# Designing an antibody Fv against a PDZ domain

The target is the PDZ domain of human amyloid-beta A4 precursor protein-binding family A member 1.

Target sequence: TVLIRRPDLRYQLGFSVQNGIICSLMRGGIAERGGVRVGHRIIEINGQSVVATPHEKIVHILSNAVGEIHMKTMPA

Starting Fv, numbered sequentially along each chain: VH: QVQLQQSGDDLVKPGASVKLSCKASGYTFTFYGMDWIKQRPGQGLEWIGRIIPSKGLTYYNEIFKGKATLTVDISSSTAYIQLSSLSSEDSAVYFCARFDLLNLRLDYWGQGTSVTVSS VL: DIQMTQSPASLSASVGETVTITCRTSGDIEDALAWYQQKQGKSPQLLVYNANNLADGVPSRFSGSGSVTQYTLKISSLQPEDFGNYYCQHNHLSTATFGGGTKVEIK

Co-folded model of the target and the binder:
Amino acid sequence: TVLIRRPDLRYQLGFSVQNGIICSLMRGGIAERGGVRVGHRIIEINGQSVVATPHEKIVHILSNAVGEIHMKTMPA
Amino acid sequence: QVQLQQSGDDLVKPGASVKLSCKASGYTFTFYGMDWIKQRPGQGLEWIGRIIPSKGLTYYNEIFKGKATLTVDISSSTAYIQLSSLSSEDSAVYFCARFDLLNLRLDYWGQGTSVTVSS
Amino acid sequence: DIQMTQSPASLSASVGETVTITCRTSGDIEDALAWYQQKQGKSPQLLVYNANNLADGVPSRFSGSGSVTQYTLKISSLQPEDFGNYYCQHNHLSTATFGGGTKVEIK
């Protein structure tokens, strides 16, 4: 489980996703500090499964998320 | 398929204003940002600003504050840029481009609109 | 404000050659850097985002690298369709700036 603390929308999350897999991290960003790992698949965001969720919906969920963001990830 | 269809080219007089449009299709308009980019003939790309339709947030390159105003109409999935007090330096091609807020990239671009300011 | 210096401004190369283009920034942009290609009279197209991620559909002969204040786009084995203009862009702290561009021409 990963916890990202995003104070407000001005802060970039600091990771990229391609085909549901985390493909890069901003060095020193809030995602890296929260435990996000490159090569892991996102399976759940704040209790909501995203395994079958289209990329644009994942973009929407994450770009609007603030406060405590709980993600479940697994090695791909 | 994602498409950004920009309005037709304009010939305008100095001192006038012009409003350019960028109609989005093939994706959910409120899930992405929209950027505007200026390119003068034979010159490079110049970032004007970004609008986030779902939040109504705008970000501007400092040199375009007072020159450019970014708006959206969510119901028609259309982004707009208004350029005021036109001068010859505003003659350029203006692009819209979709901004992916997660991956921090401009993944789809409109075809560009040429604005020519002439006396 | 983050300043962007892209070099070289132009280069000439033959088909099959490998070329590199460099973008330097005045401060740490935390890898929030993208590369775009623009052919004469066309809209730009995304090549690379977040320094080293290749965009969908972009040939693997393109690659990005770098960190902190220096970033590089490498085009291995140039093809005829690769000639044109290339631009870097940062997306640091909700603002963006394009580099000055690099024209890649046929030698």
């Amino acid at each position: 489980t990963v916890l990202i603390r995003r104070p407000d929308l001005r802060y970039q999350l600091g990771f990229s996703v391609q085909n549901g897999i985390i493909c890069s991290l901003m060095r020193g960003g809030i995602a890296e500090r929260g435990g996000v790992r490159v090569g892991h698949r996102i399976i759940e965001i704040n209790g909501q499964s995203v395994v079958a969720t289209p990329h644009e919906k994942i973009v929407h969920i994450l770009s609007n998320a603030v406060g405590e963001i709980h993600m479940k990830t697994m090695p791909a | 398929q994602v498409q950004l269809q920009q309005s037709g080219d304009d010939l305008v007089k100095p001192g006038a204003s012009v409003k350019l449009s960028c109609k989005a299709s093939g994706y959910t308009f409120t899930f992405y940002g929209m950027d505007w980019i200026k390119q003068r003939p034979g010159q490079g790309l110049e970032w004007i600003g970004r609008i986030i339709p779902s939040k109504g947030l705008t970000y501007y390159n400092e040199i375009f504050k007072g020159k450019a105003t970014l708006t959206v109409d969510i119901s028609s999935s259309t982004a707009y840029i208004q350029l005021s007090s036109l001068s010859s330096e505003d003659s350029a091609v203006y692009f819209c481009a979709r901004f992916d807020l997660l991956n921090l990239r401009l993944d789809y671009w409109g075809q560009g609109t040429s604005v020519t300011v002439s006396s | 404000d983050i300043q962007m210096t892209q070099s070289p401004a132009s280069l000439s190369a033959s088909v099959g050659e490998t070329v590199t283009i460099t973008c330097r920034t005045s401060g740490d942009i935390e890898d929030a850097l993208a590369w775009y290609q623009q052919k004469q009279g066309k809209s730009p197209q995304l090549l690379v985002y977040n320094a080293n991620n290749l965009a969908d559909g972009v040939p693997s002969r393109f690659s990005g690298s770098g960190s902190v204040t220096q970033y590089t786009l490498k085009i291995s084995s140039l093809q005829p369709e690769d000639f044109g203009n290339y631009y870097c862009q940062h997306n640091h702290l909700s603002t963006a700036t394009f580099g000055g561009g690099t024209k890649v021409e046929i030698k």

Every binding outcome here is computed from predicted structures, and nothing is measured.

## The VH loops around target Glu56 and Asn64

Round 1. VH Tyr32 rests against target Glu56, and VL Ser94 grazes target Arg10. What happens with VH Y32E and VL S94H?

Prediction: The pair underperforms the starting design by a wide margin in silico, and no reliable pose emerges. Repulsion between Glu32 and target Glu56 is plausible, though neither change is tested alone.

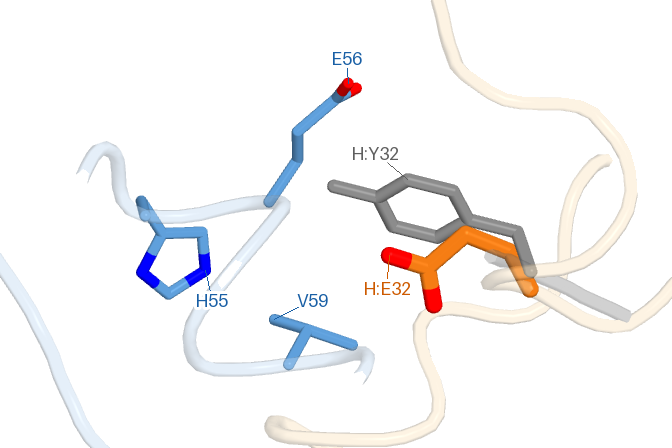
VH Y32E, overlaid on the earlier pose, with the old side chain gray, the new one orange, and target His55, Glu56 and Val59 blue. Only one of the repeated predictions is pictured each time, with dashes for its possible hydrogen bonds; only those that persist from model to model count as bonds in the text.

Round 2. VH Thr28 hydrogen-bonds to target Glu56 through both backbone and side chain, while VL Leu93 brushes target Gln12. How do VH T28V and VL L93Y fare?

Prediction: The calculation disfavors them and cannot place the Fv with confidence. Valine lacks threonine's hydroxyl, which may matter, but so may the bulkier tyrosine.

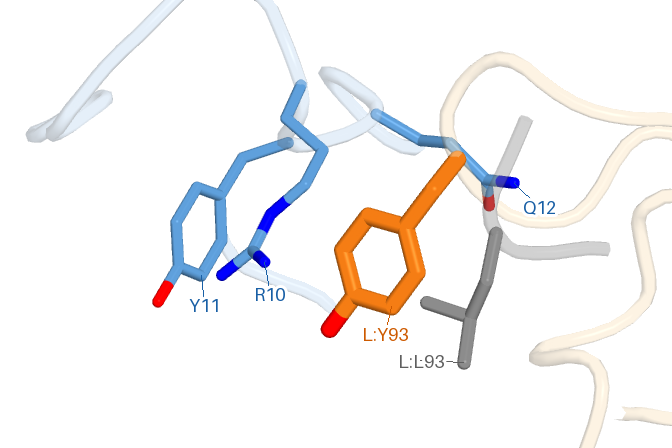
VL L93Y beside target Arg10, Tyr11 and Gln12.

Round 3. VH Lys55 lies against target Leu9 and Asn64. What does VH K55G do?

Prediction: It underperforms in silico, leaving the pose uncertain. Glycine removes the contacting side chain and may also loosen CDR-H2.

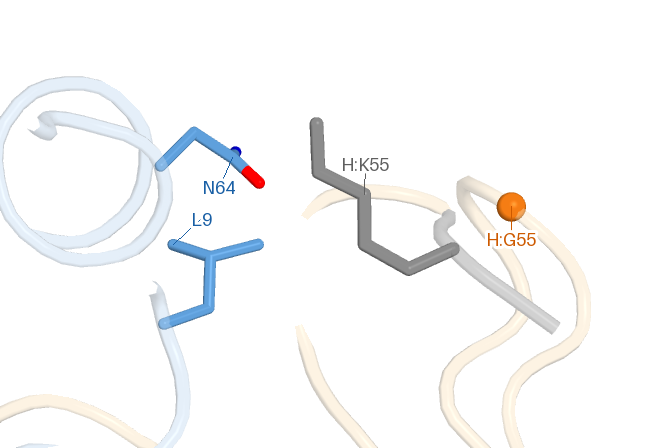
VH K55G with target Leu9 and Asn64.

Round 4. VH Phe31 covers target Glu56, Lys57 and His60, and VH Thr28 bonds to that same glutamate. What follows from VH T28I and F31N?

Prediction: This variant is strongly disfavored by the calculation. No dependable complex forms, perhaps because a short asparagine covers the helix poorly while isoleucine offers no hydroxyl.

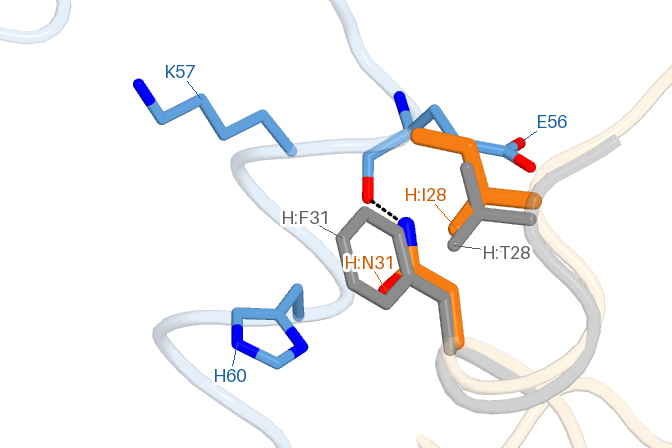
VH F31N and T28I near target Glu56, Lys57 and His60.

Round 5. Suppose VH T28E replaces the threonine bonded to target Glu56, and VL S94A the serine skimming target Arg10. What results?

Prediction: The design underperforms in silico and has no trustworthy pose. Placing one carboxylate beside another may be the cost, although the alanine could contribute.

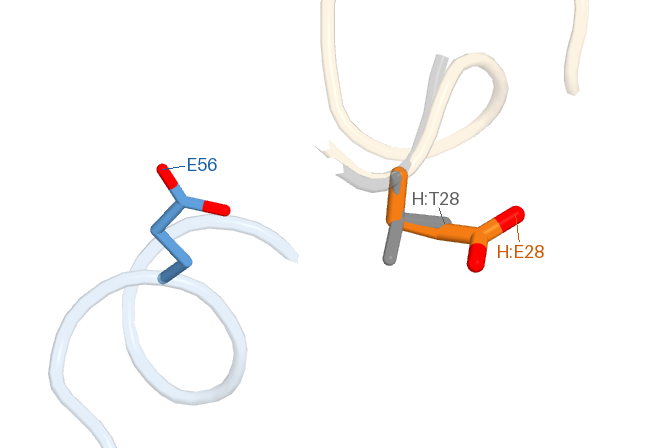
VH T28E next to target Glu56.

Round 6. VH Tyr32 meets target Glu56, and VH Leu101 meets target Ser63. How does the design respond to VH Y32N and L101I?

Prediction: The calculation heavily disfavors the pair, so the starting Fv remains the best design so far. Without a credible pose, lost packing at VH 32 and awkward branching at VH 101 are only guesses.

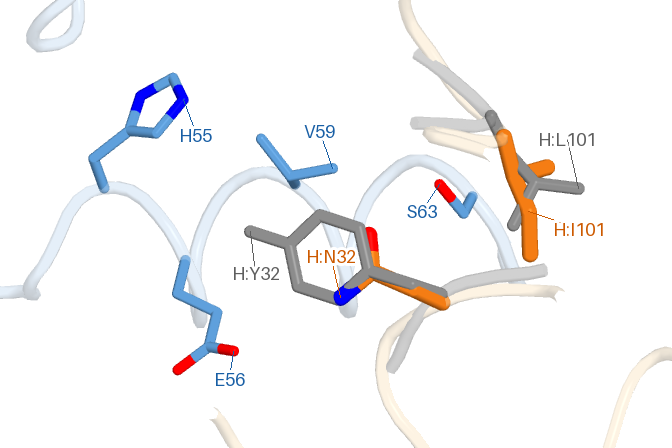
VH L101I and Y32N with target His55, Glu56, Val59 and Ser63.

## The groove and its flanking strands

Round 7. VH Leu102 sits between strand and helix, touching target Phe15, Val17, Val59 and Leu62. VL Asp31 forms a salt bridge with target Arg27. What comes of VH L102V and VL D31W?

Prediction: This design far outperforms the start in silico, and both changes are carried forward. Val102 settles against the helix at target Val59, Leu62 and Ser63. Trp31 gives up the salt bridge, hydrogen-bonds to target Gln12 and spreads over target Gly14, Phe15, Ser24, Leu25 and Met26.

Elsewhere, VH Arg105 replaces VL Tyr49 in bonding to target Gln18, VL Glu30 and Asn53 gain bonds to target Gln12 and Ser16 respectively, and VH Lys55 stops packing against target Asn64. A broad indole probably suits this largely nonpolar patch, but the round cannot divide the credit.

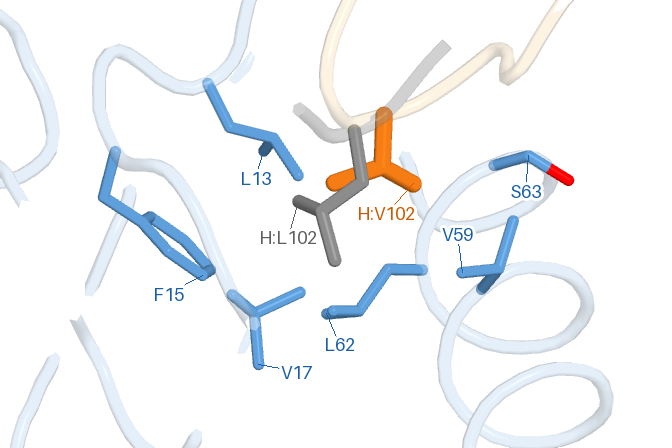
VH L102V among target Phe15, Val17, Val59, Leu62 and Ser63.

## CDR-H1 along the target helix

Round 8. VH Phe31 lies across target Glu56, Lys57 and His60, whereas VH Gly33 has no lasting target contact. What is the effect of VH F31Y and G33A?

Prediction: The calculation favors the pair, which joins the best design so far. Tyr31 keeps the same partners, Ala33 still has none, and VL Leu93 gains contact with target Leu9. The contacts do not clearly explain the gain, though alanine might steady the loop.

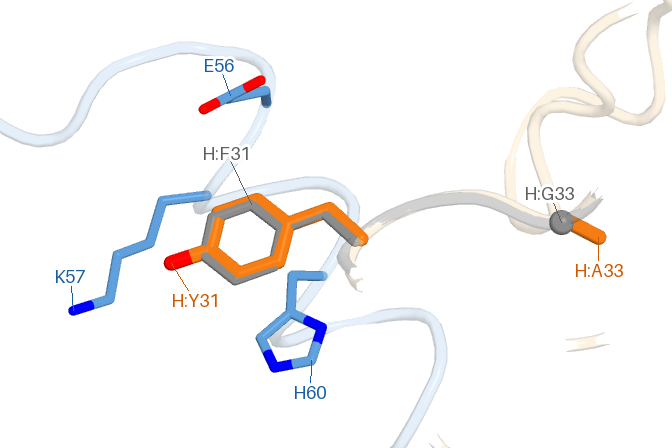
VH F31Y and G33A with target Glu56, Lys57 and His60.

Round 9. VH Tyr32 now touches target Glu56 and Val59. How does VH Y32L compare?

Prediction: It outperforms the best design so far in silico and is kept. Leu32 stays against target Glu56, which gains packing from VH Tyr27 and Arg98 and a salt bridge with that arginine. VH Thr28 loses its bonds to the glutamate, so they are not indispensable, and VL Glu30 loses its backbone bond to target Gln12. The smaller leucine may make room for the charge pair while preserving nonpolar contact.

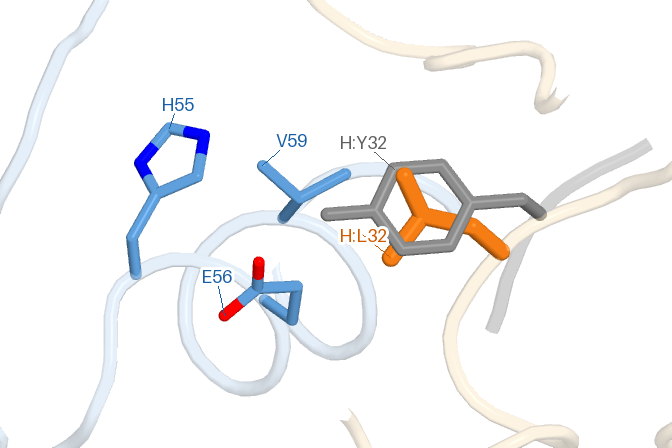
VH Y32L beside target His55, Glu56 and Val59.

## The strand face and the helix face

Round 10. VL Trp31 bonds to target Gln12 and covers target Gly14, Phe15 and Ser24 through Met26. What does VL W31N bring?

Prediction: It underperforms sharply in silico. Asn31 holds no steady target contact, and VL His92 leaves target Arg10, although VH Asn103 gains packing against target Ser16. Asparagine can donate a hydrogen bond, but it appears too small to span this surface.

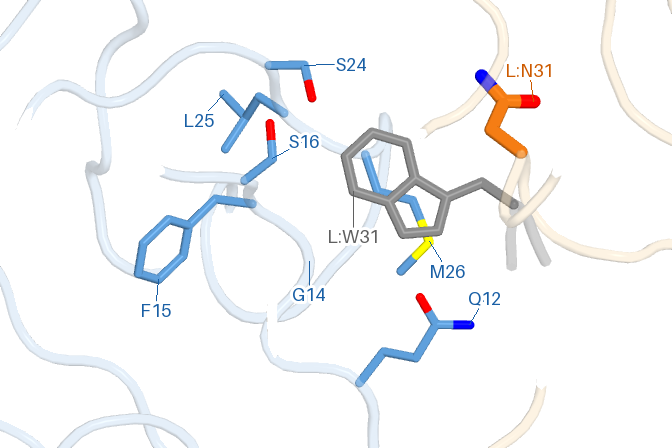
VL W31N with target Gln12, Gly14, Phe15 and Ser24 through Met26.

Round 11. VH Tyr31 contacts target Glu56, Lys57 and His60, while VH Val102 contacts target Val59, Leu62 and Ser63. Where do VH Y31A and V102F lead?

Prediction: They are strongly disfavored by the calculation, which finds no convincing pose. Alanine may leave the helix uncovered, phenylalanine may crowd the groove, or both.

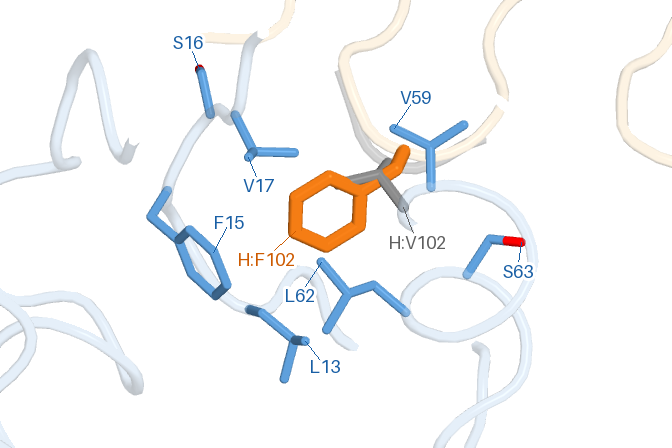
VH V102F among target Phe15, Val17, Val59, Leu62 and Ser63.

Round 12. VH Tyr31 spans target Glu56, Lys57 and His60, and VH Leu104 leans on target Gln12. What about VH Y31Q with L104Q?

Prediction: The variant roughly ties the best design so far in silico and is not adopted. Gln31 keeps the same helix partners, and Gln104 hydrogen-bonds to target Gln12. VL Ile29 and Glu30 also gain contacts with that residue, while VL His92 loses target Arg10. Reach may matter more than aromaticity at VH 31, unless the two changes offset each other.

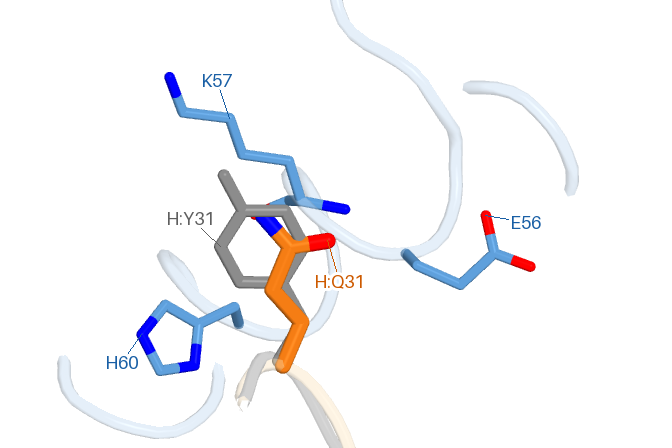
VH Y31Q against target Glu56, Lys57 and His60.

Round 13. VH Leu32 presses on target Glu56, and VL Ile29 only just reaches target Gln12. How do VH L32V and VL I29S perform?

Prediction: Together they underperform in silico. Val32 scarcely reaches the glutamate, and Ser29 has no stable target contact. VL Trp31 loses its bond to target Gln12, and VL His92 and Leu93 lose target Arg10 and Leu9, despite new packing elsewhere at target Ser16 and Cys23. Valine may be too short, or serine may deprive CDR-L1 of internal support.

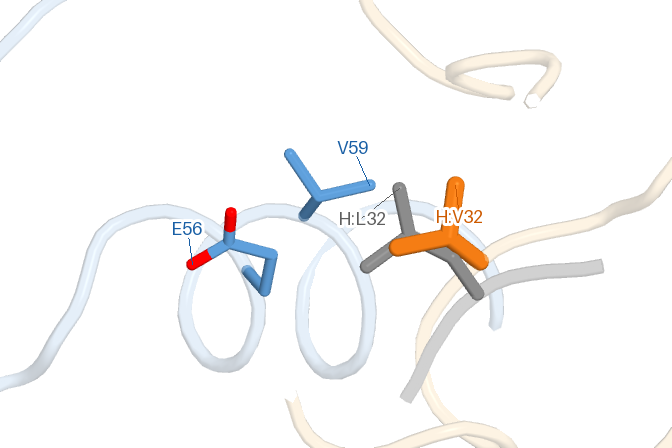
VH L32V near target Glu56 and Val59.

## The VL loops and the interface rim

Round 14. VH Thr30 grazes target His60, while VL Trp31 bonds to target Gln12 and blankets the patch around target Phe15 and Leu25. What do VH T30I and VL W31L yield?

Prediction: The calculation disfavors them. Ile30 remains marginal, Leu31 retains only target Met26, and VH Asn103 picks up target Ser16. Taken with round 10, this suggests that hydrophobicity alone cannot replace the indole's breadth and hydrogen bond, though T30I may share the blame.

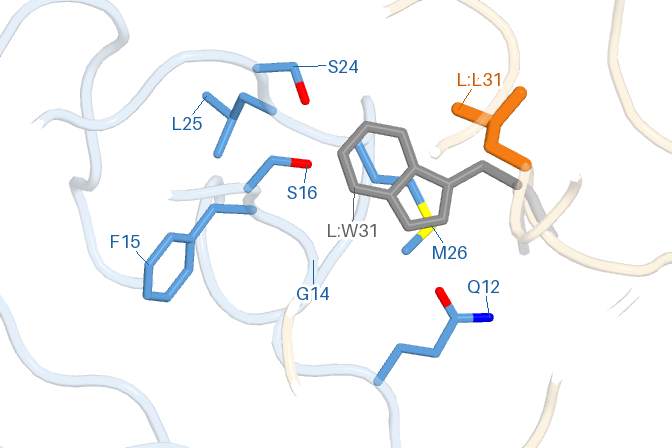
VL W31L with target Gln12, Gly14, Phe15 and Ser24 through Met26.

Round 15. VL Asp56 makes only glancing contact with target Gln18. What happens with VL D56F?

Prediction: The calculation rates it about level, and the change is not kept. Phe56 finds no consistent target partner, so this position probably contributes little.

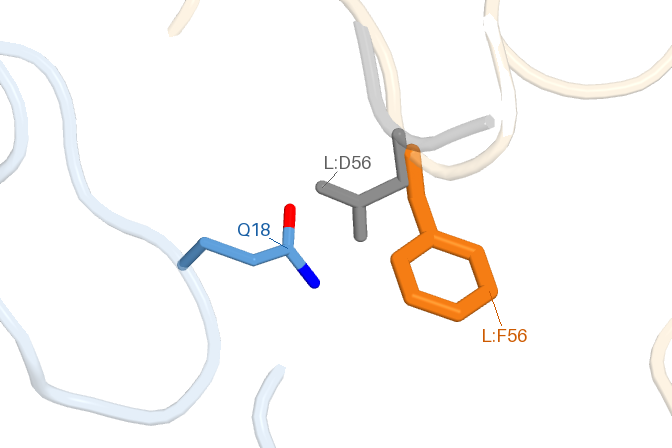
VL D56F near target Gln18.

## The whole interface

The best design overall comes from round 9 and carries VH F31Y, Y32L, G33A and L102V with VL D31W. It far outperforms the start in silico, and its interface is predicted with confidence.

Final sequence: VH: QVQLQQSGDDLVKPGASVKLSCKASGYTFTYLAMDWIKQRPGQGLEWIGRIIPSKGLTYYNEIFKGKATLTVDISSSTAYIQLSSLSSEDSAVYFCARFDLVNLRLDYWGQGTSVTVSS VL: DIQMTQSPASLSASVGETVTITCRTSGDIEWALAWYQQKQGKSPQLLVYNANNLADGVPSRFSGSGSVTQYTLKISSLQPEDFGNYYCQHNHLSTATFGGGTKVEIK

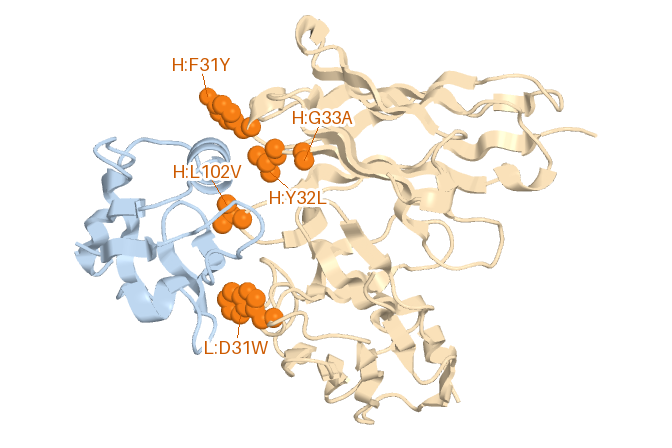
The final complex, with the target pale blue, the Fv pale orange and side chains that differ from the start as orange spheres.

On the strand face, the predictions favor tryptophan at VL 31, covering the patch around target Phe15 and Leu25 while bonding to target Gln12. In the groove, they favor a design with a compact nonpolar residue at VH 102, beside VH Asn103, which bonds to the backbone of target Val17.

Along the helix, they favor a long side chain such as tyrosine or glutamine at VH 31, leucine at VH 32, and VH Arg98 paired with target Glu56. VH Lys55 and Arg105 add hydrogen bonds, the first to target Asn64 and the second to target Gln18 and His55.

The predictions argue against shrinking VL Trp31 or putting glycine at VH 55. Less certainly, because these changes come in pairs, they also disfavor acidic residues near target Glu56, replacements for VH Thr28, short side chains at VH 31 or 32, and a bulky ring at VH 102.